# Fitting a helical minibinder to a DUF2384 protein

This site posed a problem of mixed chemistry: how could two helices cover aromatic and aliphatic side chains and a proline-rich loop, while accommodating the charged groups beside them? The target was a DUF2384 domain-containing protein from Pseudoalteromonas. All structures and binding effects here were model predictions, and experiments might show otherwise.

Target sequence: MDMLLSPVENNRQYEEPKFWLNFLHTNIETLANATNLPISSLRGKDRIRSPKVQNRLRDVHAILISVSPWFQSMDAAWLWFRSAPLPGFNNMSPSEVLSIYDDDGVALIQKHIRRKKFGGFA

Starting binder: SESIEALIKHAKIIIKAIREVIKLAKKSKDGDEEEEKKIASKLYEVYLLFKILPFMIPQTIEELEEEQ

Predicted complex (target, then binder):
Amino acid sequence: MDMLLSPVENNRQYEEPKFWLNFLHTNIETLANATNLPISSLRGKDRIRSPKVQNRLRDVHAILISVSPWFQSMDAAWLWFRSAPLPGFNNMSPSEVLSIYDDDGVALIQKHIRRKKFGGFA
Amino acid sequence: SESIEALIKHAKIIIKAIREVIKLAKKSKDGDEEEEKKIASKLYEVYLLFKILPFMIPQTIEELEEEQ
């Protein structure tokens, strides 16, 4: 799961968009849209490390880790995040929920994930 | 039912992806490696969409009944 993170610098690791592109087989436009971040914030070294970008990428990263065991695939988790209609959210995908609700969207998606764990494929 | 509606929408996404594979295959020239890579990539996407499908199926009769 560290495949999306930078090497350790001063006891810290950062979410690194170039590793996201390589590992998830995606592009910068798709990454920006899915995470509700401006493309320009994903290209500048200082902007990438801003709290807003880092917090958003960490939240999405945690969601992907949470659901990837269901599909046994991070590629499938990423596609799920970008496209899978969620019951109870007017068939919006997780990325659309995030786009509308921003940080509150992360909590809503995580709540949906918890419901599936306890009421789902058991 | 919200779960059934989500499942139907996901099935439509799968159908659209499969149709795109067929469209790419009909346009492909024999031996064109770049077009073959596009077809393979789209087939992989279809495969991933099917991997997501079981997660979207309603789990219990109670879940189905509550949604009606």

The binder had 68 residues, so every residue we meet numbered 70 or above belongs to the target, and the rest to the binder. Helix 1 lay along the target loop bearing Pro85, Pro87 and Asn91. Helix 2 covered the target's Trp70, Phe71, Asp75, Ala76, Leu79 and Trp80. Each step was built on the best design so far, the incumbent, and compared with it.

## Step 1: Positions 2, 51 and 59

With glutamine in place of Glu2, glutamate in place of Lys51 and histidine in place of Gln59, predicted binding was far lower. No reliable complex emerged. Lys51, on helix 2, had rested against Phe71 and hydrogen-bonded to its backbone. A carboxylate could not donate that bond, though the other substitutions may also have mattered.

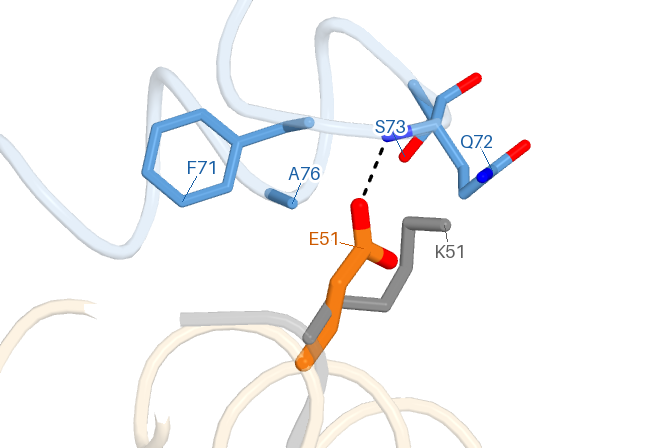
Glutamate in place of Lys51 near the target's Phe71 and Ala76, with the old side chain gray, the new one orange and target residues blue. Here and below, any dashes link polar atoms that lie close in one sampled model; the description keeps to bonds found in a majority of the models.

## Step 2: Positions 3, 10 and 13

Glutamate in place of Ser3, glutamine in place of His10 and lysine in place of Ile13 moved predicted binding in neither direction. Glu3 settled against Pro87, Gln10 kept the Pro85 contact, and Lys13 traded Pro85 for a hydrogen bond to the Ser83 backbone. This stretch of helix 1 apparently tolerated polar side chains.

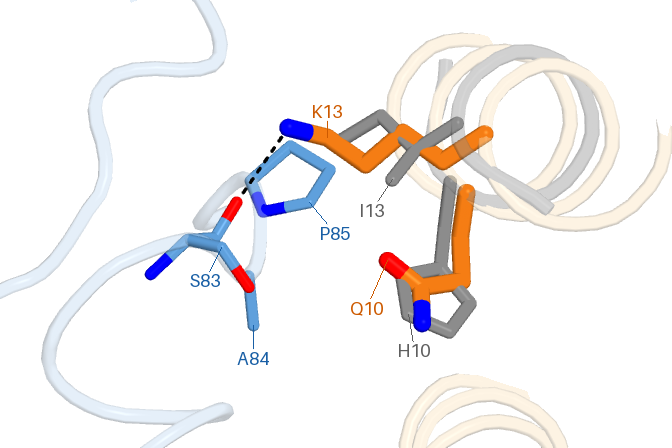
Lysine in place of Ile13 and glutamine in place of His10, beside Ser83, Ala84 and Pro85.

## Step 3: Positions 51 and 59

For isoleucine in place of Lys51 and glutamate in place of Gln59, predicted affinity improved. Ile51 gave up the backbone hydrogen bond but kept hydrocarbon against Phe71. Further along helix 2, Gln59 had only grazed Lys116, whereas Glu59 formed a salt bridge with it. Either could have helped, and both entered the new incumbent.

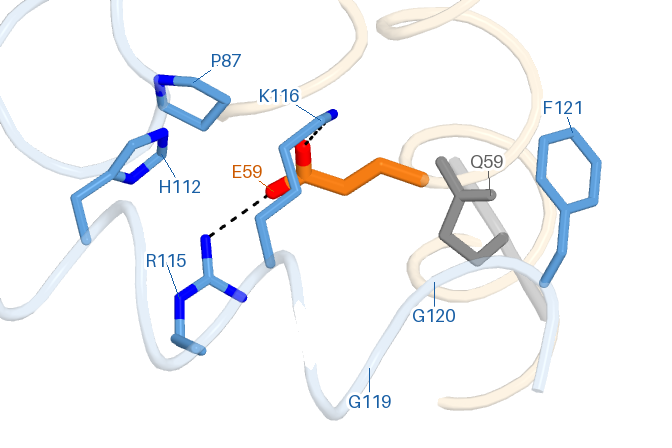
Glutamate in place of Gln59, near Pro87, His112 and Lys116.

## Step 4: Positions 55 and 59

Leucine in place of Phe55, with glutamine in place of Glu59, yielded a binder modelled as equivalent to the incumbent. Leu55 retained Trp70, Phe71 and Lys116 and also reached Trp80, while Gln59 lost the salt bridge and just brushed Phe121. Either the bridge was worth little or leucine compensated. The incumbent stayed.

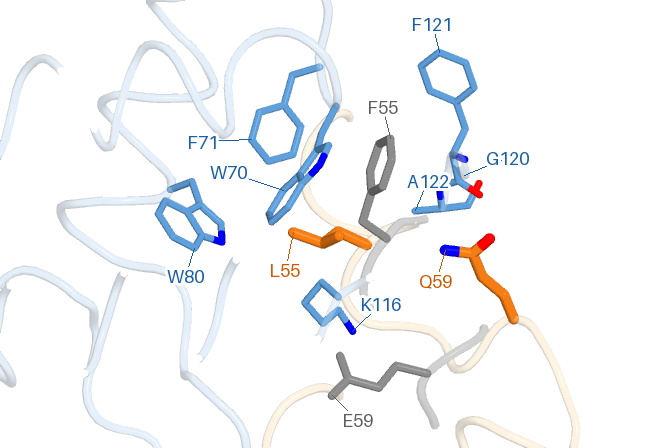
Leucine in place of Phe55 and glutamine in place of Glu59, with Trp70, Phe71, Trp80 and Lys116.

## Step 5: Positions 45 and 48

With aspartate in place of Glu45 and tyrosine in place of Leu48, the binder was expected to grip far less firmly. The model could not place it with confidence. Both original helix 2 residues had touched Leu79, and Leu48 also met Asp75 and Ala76. Tyrosine may have crowded that surface, or aspartate fallen short of it.

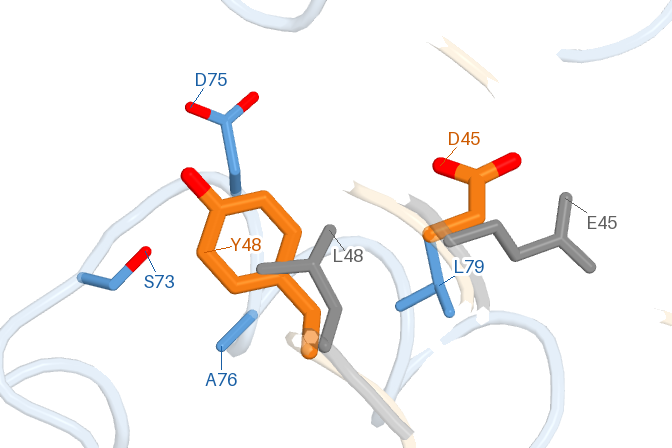
Tyrosine in place of Leu48 and aspartate in place of Glu45, near Asp75, Ala76 and Leu79.

## Step 6: Positions 5, 48 and 52

For lysine in place of Glu5, histidine in place of Leu48 and valine in place of Ile52, computed binding was much lower. The binding mode became uncertain. Ile52, on helix 2, had nestled among Phe71, Leu79 and Trp80. Shortening it while making position 48 polar plausibly weakened the hydrophobic center.

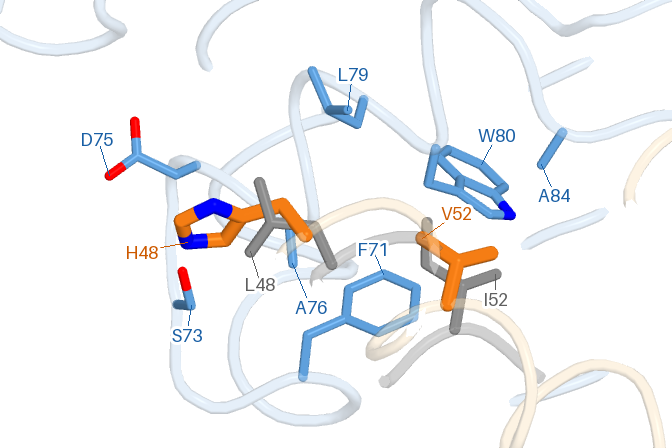
Histidine in place of Leu48 and valine in place of Ile52, facing Phe71, Ala76, Leu79 and Trp80.

## Step 7: Positions 5 and 52

Leucine in place of both Glu5 and Ile52 sent predicted binding downward. Position 5, on helix 1, still only skimmed Asn91, and Leu52 kept isoleucine's partners. The contacts did not explain the loss, although side-chain branching might have mattered.

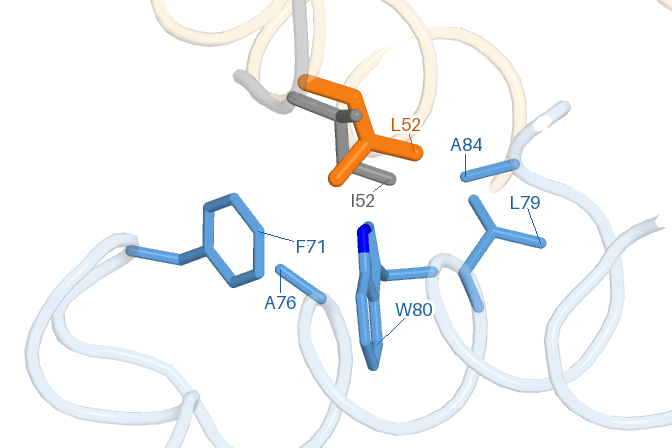
Leucine in place of Ile52, among Phe71, Leu79 and Trp80.

## Step 8: Positions 49 and 55

With valine in place of Leu49 and tyrosine in place of Phe55, modelled affinity was severely compromised. No dependable arrangement remained. Leu49 had leaned on Leu79, which valine might not reach, while tyrosine brought a hydroxyl toward Trp70 and Phe71, where burial could be costly.

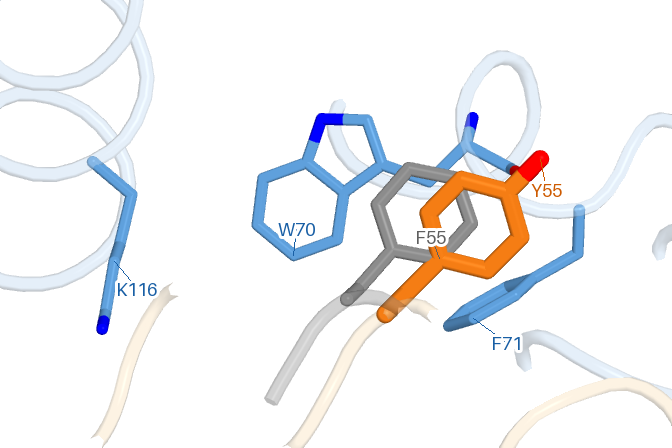
Tyrosine in place of Phe55, near Trp70, Phe71 and Lys116.

## Step 9: Positions 9, 48 and 62

Leucine in place of Lys9, asparagine in place of Leu48 and serine in place of Glu62 yielded a much looser binder in the prediction. Leu9 stayed against Pro85 and Asn91 but lost the hydrogen bond to the Asn91 backbone, as did Ala6. Asn48 lost Leu79, and His10 left Pro85. Position 62 had no stable partner either way. Although Ile51 gained Ala76, both helices had surrendered contacts.

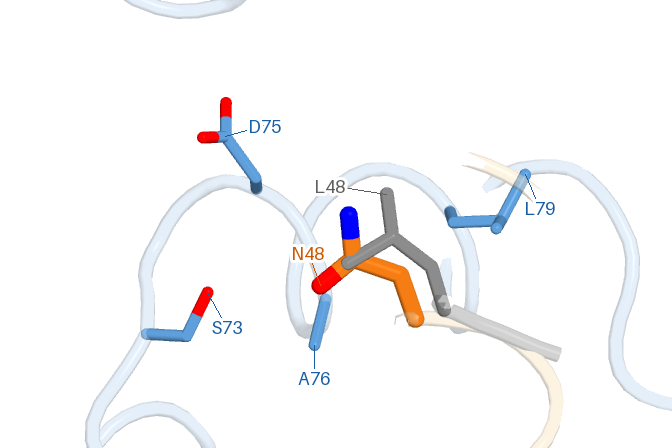
Asparagine in place of Leu48, beside Asp75, Ala76 and Leu79.

## Step 10: Positions 9, 51 and 52

Given glycine in place of Lys9, threonine in place of Ile51 and aspartate in place of Ile52, the binder was predicted to hold far less firmly. It found no convincing placement. Aspartate put a charge where isoleucine had met Phe71, Leu79 and Trp80, probably a heavy penalty. Threonine offered Phe71 less hydrocarbon, and glycine removed the side chain facing Pro85 and Asn91.

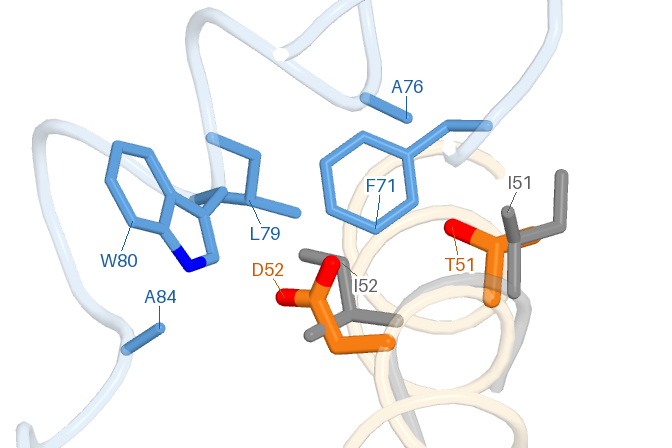
Aspartate in place of Ile52 and threonine in place of Ile51, overlaid on the earlier design's pose near Phe71, Leu79 and Trp80.

## Step 11: Positions 2 and 55

For isoleucine in place of Glu2 and valine in place of Phe55, expected binding was far lower. Val55 kept phenylalanine's partners and added a backbone hydrogen bond to Lys116. Ile2, however, lost Pro87 and the hydrogen bond to Gly88. Ala6 and Lys9 also lost contacts with Asn91, and Ile13 with Pro85, suggesting that helix 1 had loosened.

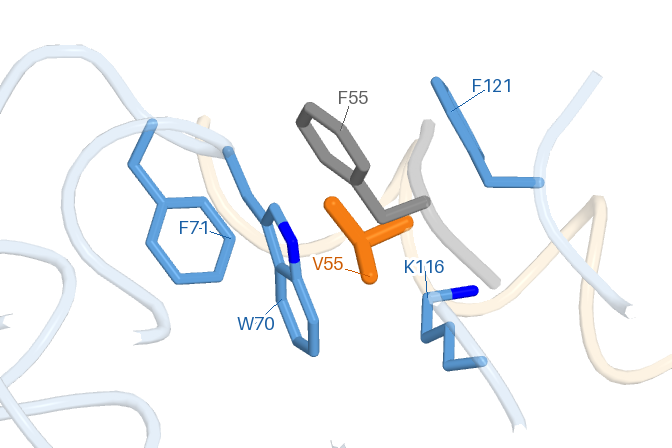
Valine in place of Phe55, with Trp70, Phe71 and Lys116.

## Step 12: Positions 52, 58 and 62

Serine in place of Ile52, phenylalanine in place of Pro58 and leucine in place of Glu62 drove computed binding sharply downward. The complex was no longer well defined. Only Ile52 had steadily touched the target, so suspicion fell on small, polar serine leaving Phe71, Leu79 and Trp80 uncovered.

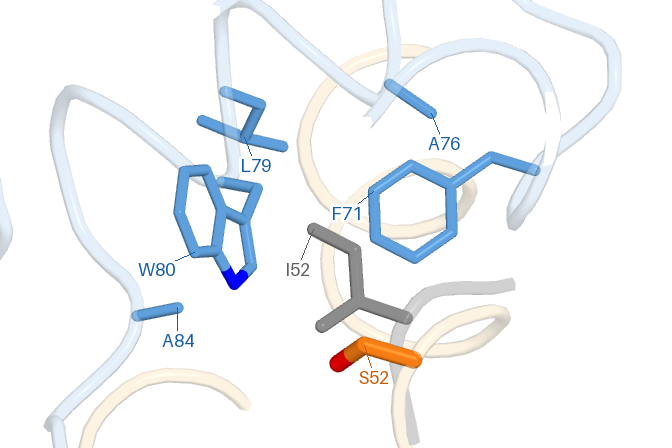
Serine in place of Ile52, superimposed on the earlier design's pose beside Phe71, Leu79 and Trp80.

## Step 13: Positions 5, 44 and 52

With arginine in place of Glu5, glycine in place of Tyr44 and threonine in place of Ile52, predicted affinity was badly compromised. The model settled on no trustworthy pose. Glycine removed helix 2's hydrogen bond to Asp75, while threonine kept isoleucine's branching without its length or hydrophobicity. Either could have been costly.

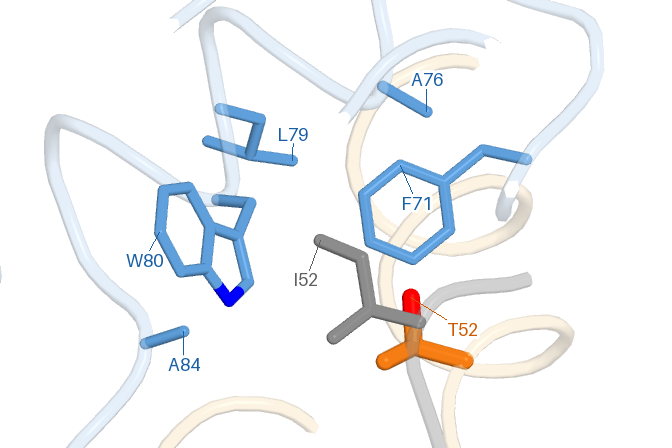
Threonine in place of Ile52, laid onto the earlier design's pose near Phe71, Leu79 and Trp80.

## Step 14: Positions 29, 36 and 58

Glutamate in place of Lys29, isoleucine in place of Glu36 and lysine in place of Pro58 yielded a tighter binder, as modelled. Neither loop position 29 nor helix 2 positions 36 and 58 had a steady target contact, before or after. Elsewhere, Glu2 came to rest on Gly88 and Ile51 on Ala76. The effect was presumably indirect, perhaps through the binder's shape. All three substitutions were carried forward.

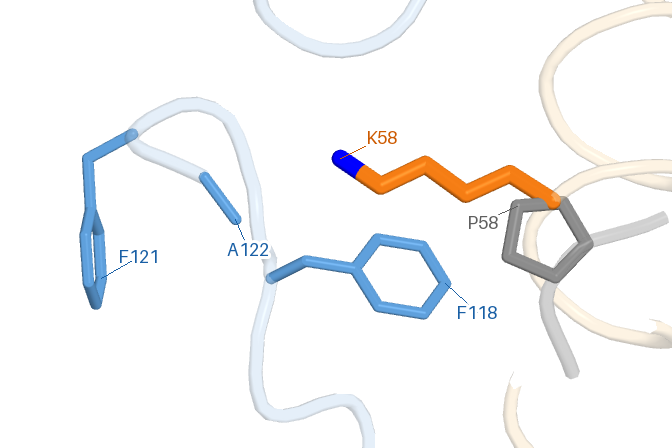
Lysine in place of Pro58, with Phe118, Phe121 and Ala122.

## Step 15: Positions 2, 52 and 55

With alanine in place of Glu2, leucine in place of Ile52 and tyrosine in place of Phe55, the expected grip was less firm. Ala2 kept Pro87 but lost Gly88, and Ile13 left Pro85. Leu52 gained Ala76 as Ile51 lost it. Tyr55 still met Trp70 and Phe71, so tyrosine alone did not necessarily dislodge the binder.

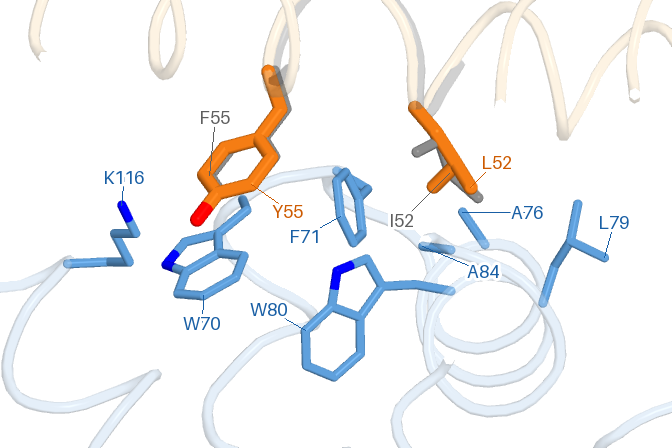
Leucine in place of Ile52 and tyrosine in place of Phe55, facing Trp70, Phe71, Leu79 and Trp80.

## Step 16: Positions 5, 51 and 52

For serine in place of Glu5, tyrosine in place of Ile51 and tryptophan in place of Ile52, modelled binding was much lower. Ser5 hydrogen-bonded to Asn91, Tyr51 added Ser73, and Trp52 added Ala84. Yet Phe55 lost Trp70 and Phe71, and Glu2 lost Gly88. The larger rings may have propped helix 2 away from the target.

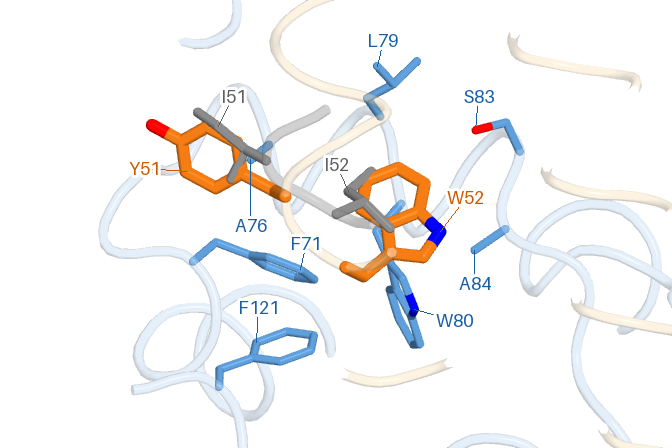
Tryptophan in place of Ile52 and tyrosine in place of Ile51, near Phe71, Leu79, Trp80 and Ala84.

## Step 17: Positions 6 and 58

Leucine in place of Ala6 and valine in place of Lys58 sent predicted binding steeply downward. No secure docking survived. Ala6, on helix 1, had sat against Pro85 and Pro87, probably leaving little room for leucine. Valine, a poor helix former, could have contributed indirectly.

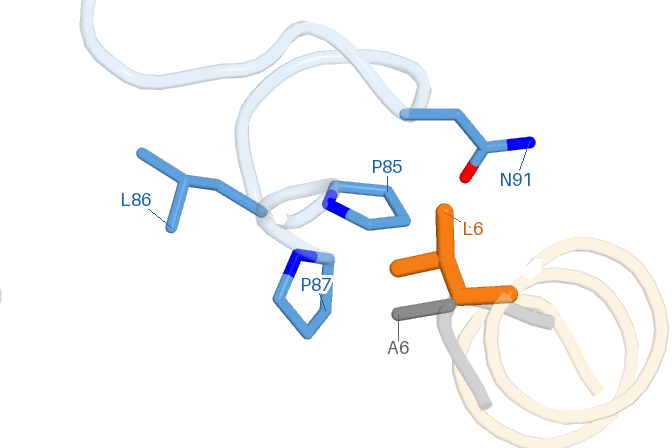
Leucine in place of Ala6, beside Pro85, Pro87 and Asn91.

## Step 18: Positions 10 and 13

With tryptophan in place of His10 and leucine in place of Ile13, computed affinity was essentially unaltered. Trp10 extended beyond Pro85 to Leu79, Ser83 and Ala84, while Leu13 left Pro85 and grazed Ser83. Among other shifts, Met56 gained Pro85, but Leu48 lost Leu79 and Lys9 lost its packing against Asn91. Gains and losses apparently balanced, and the incumbent stayed.

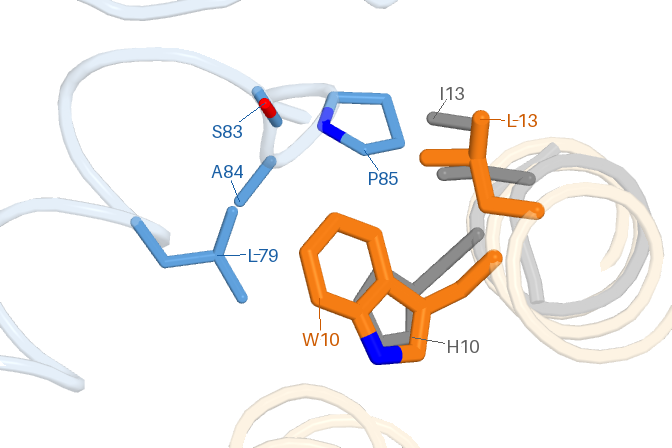
Tryptophan in place of His10 and leucine in place of Ile13, near Leu79, Ser83, Ala84 and Pro85.

## What the target wanted

The best design came from step 14 and carried Glu29, Ile36, Ile51, Lys58 and Glu59. Its interface was confidently modelled, and its predicted binding far exceeded the starting binder's.

Final binder: SESIEALIKHAKIIIKAIREVIKLAKKSEDGDEEEIKKIASKLYEVYLLFIILPFMIKETIEELEEEQ

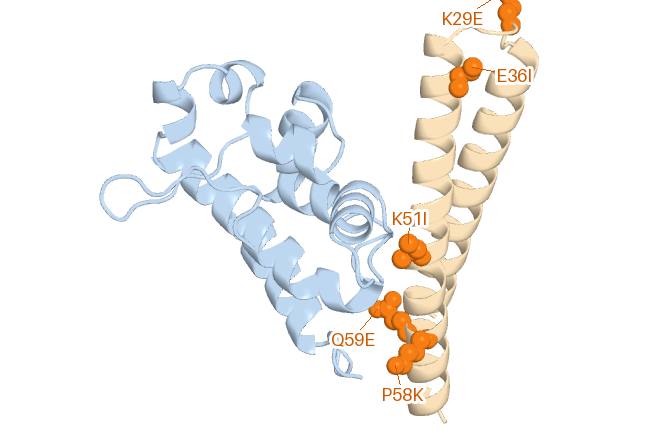
The final complex, with the target pale blue, the binder pale orange and side chains that differ from the start as orange spheres.

Because substitutions always came in groups, individual preferences remained inferences. On helix 2, the predictions favored medium-sized hydrocarbon side chains: Leu48, Leu49, Ile51 and Ile52 over the target's Phe71, Ala76, Leu79 and Trp80. Every variant replacing Leu48 or Ile52 fared worse. Position 55 accepted phenylalanine or leucine against Trp70 and Phe71. Polar partners flanked this center, with Tyr44 meeting Asp75 and Glu59 meeting Lys116, though that salt bridge did not appear essential.

On helix 1, the predictions favored Glu2 beside Pro87 and Gly88, a small Ala6 against the prolines, and Lys9 bonding to the Asn91 backbone, while positions 10 and 13 were permissive. They argued against charge, polarity or large rings at positions 48 and 52, against bulk at position 6, and against buying new contacts at the expense of existing ones.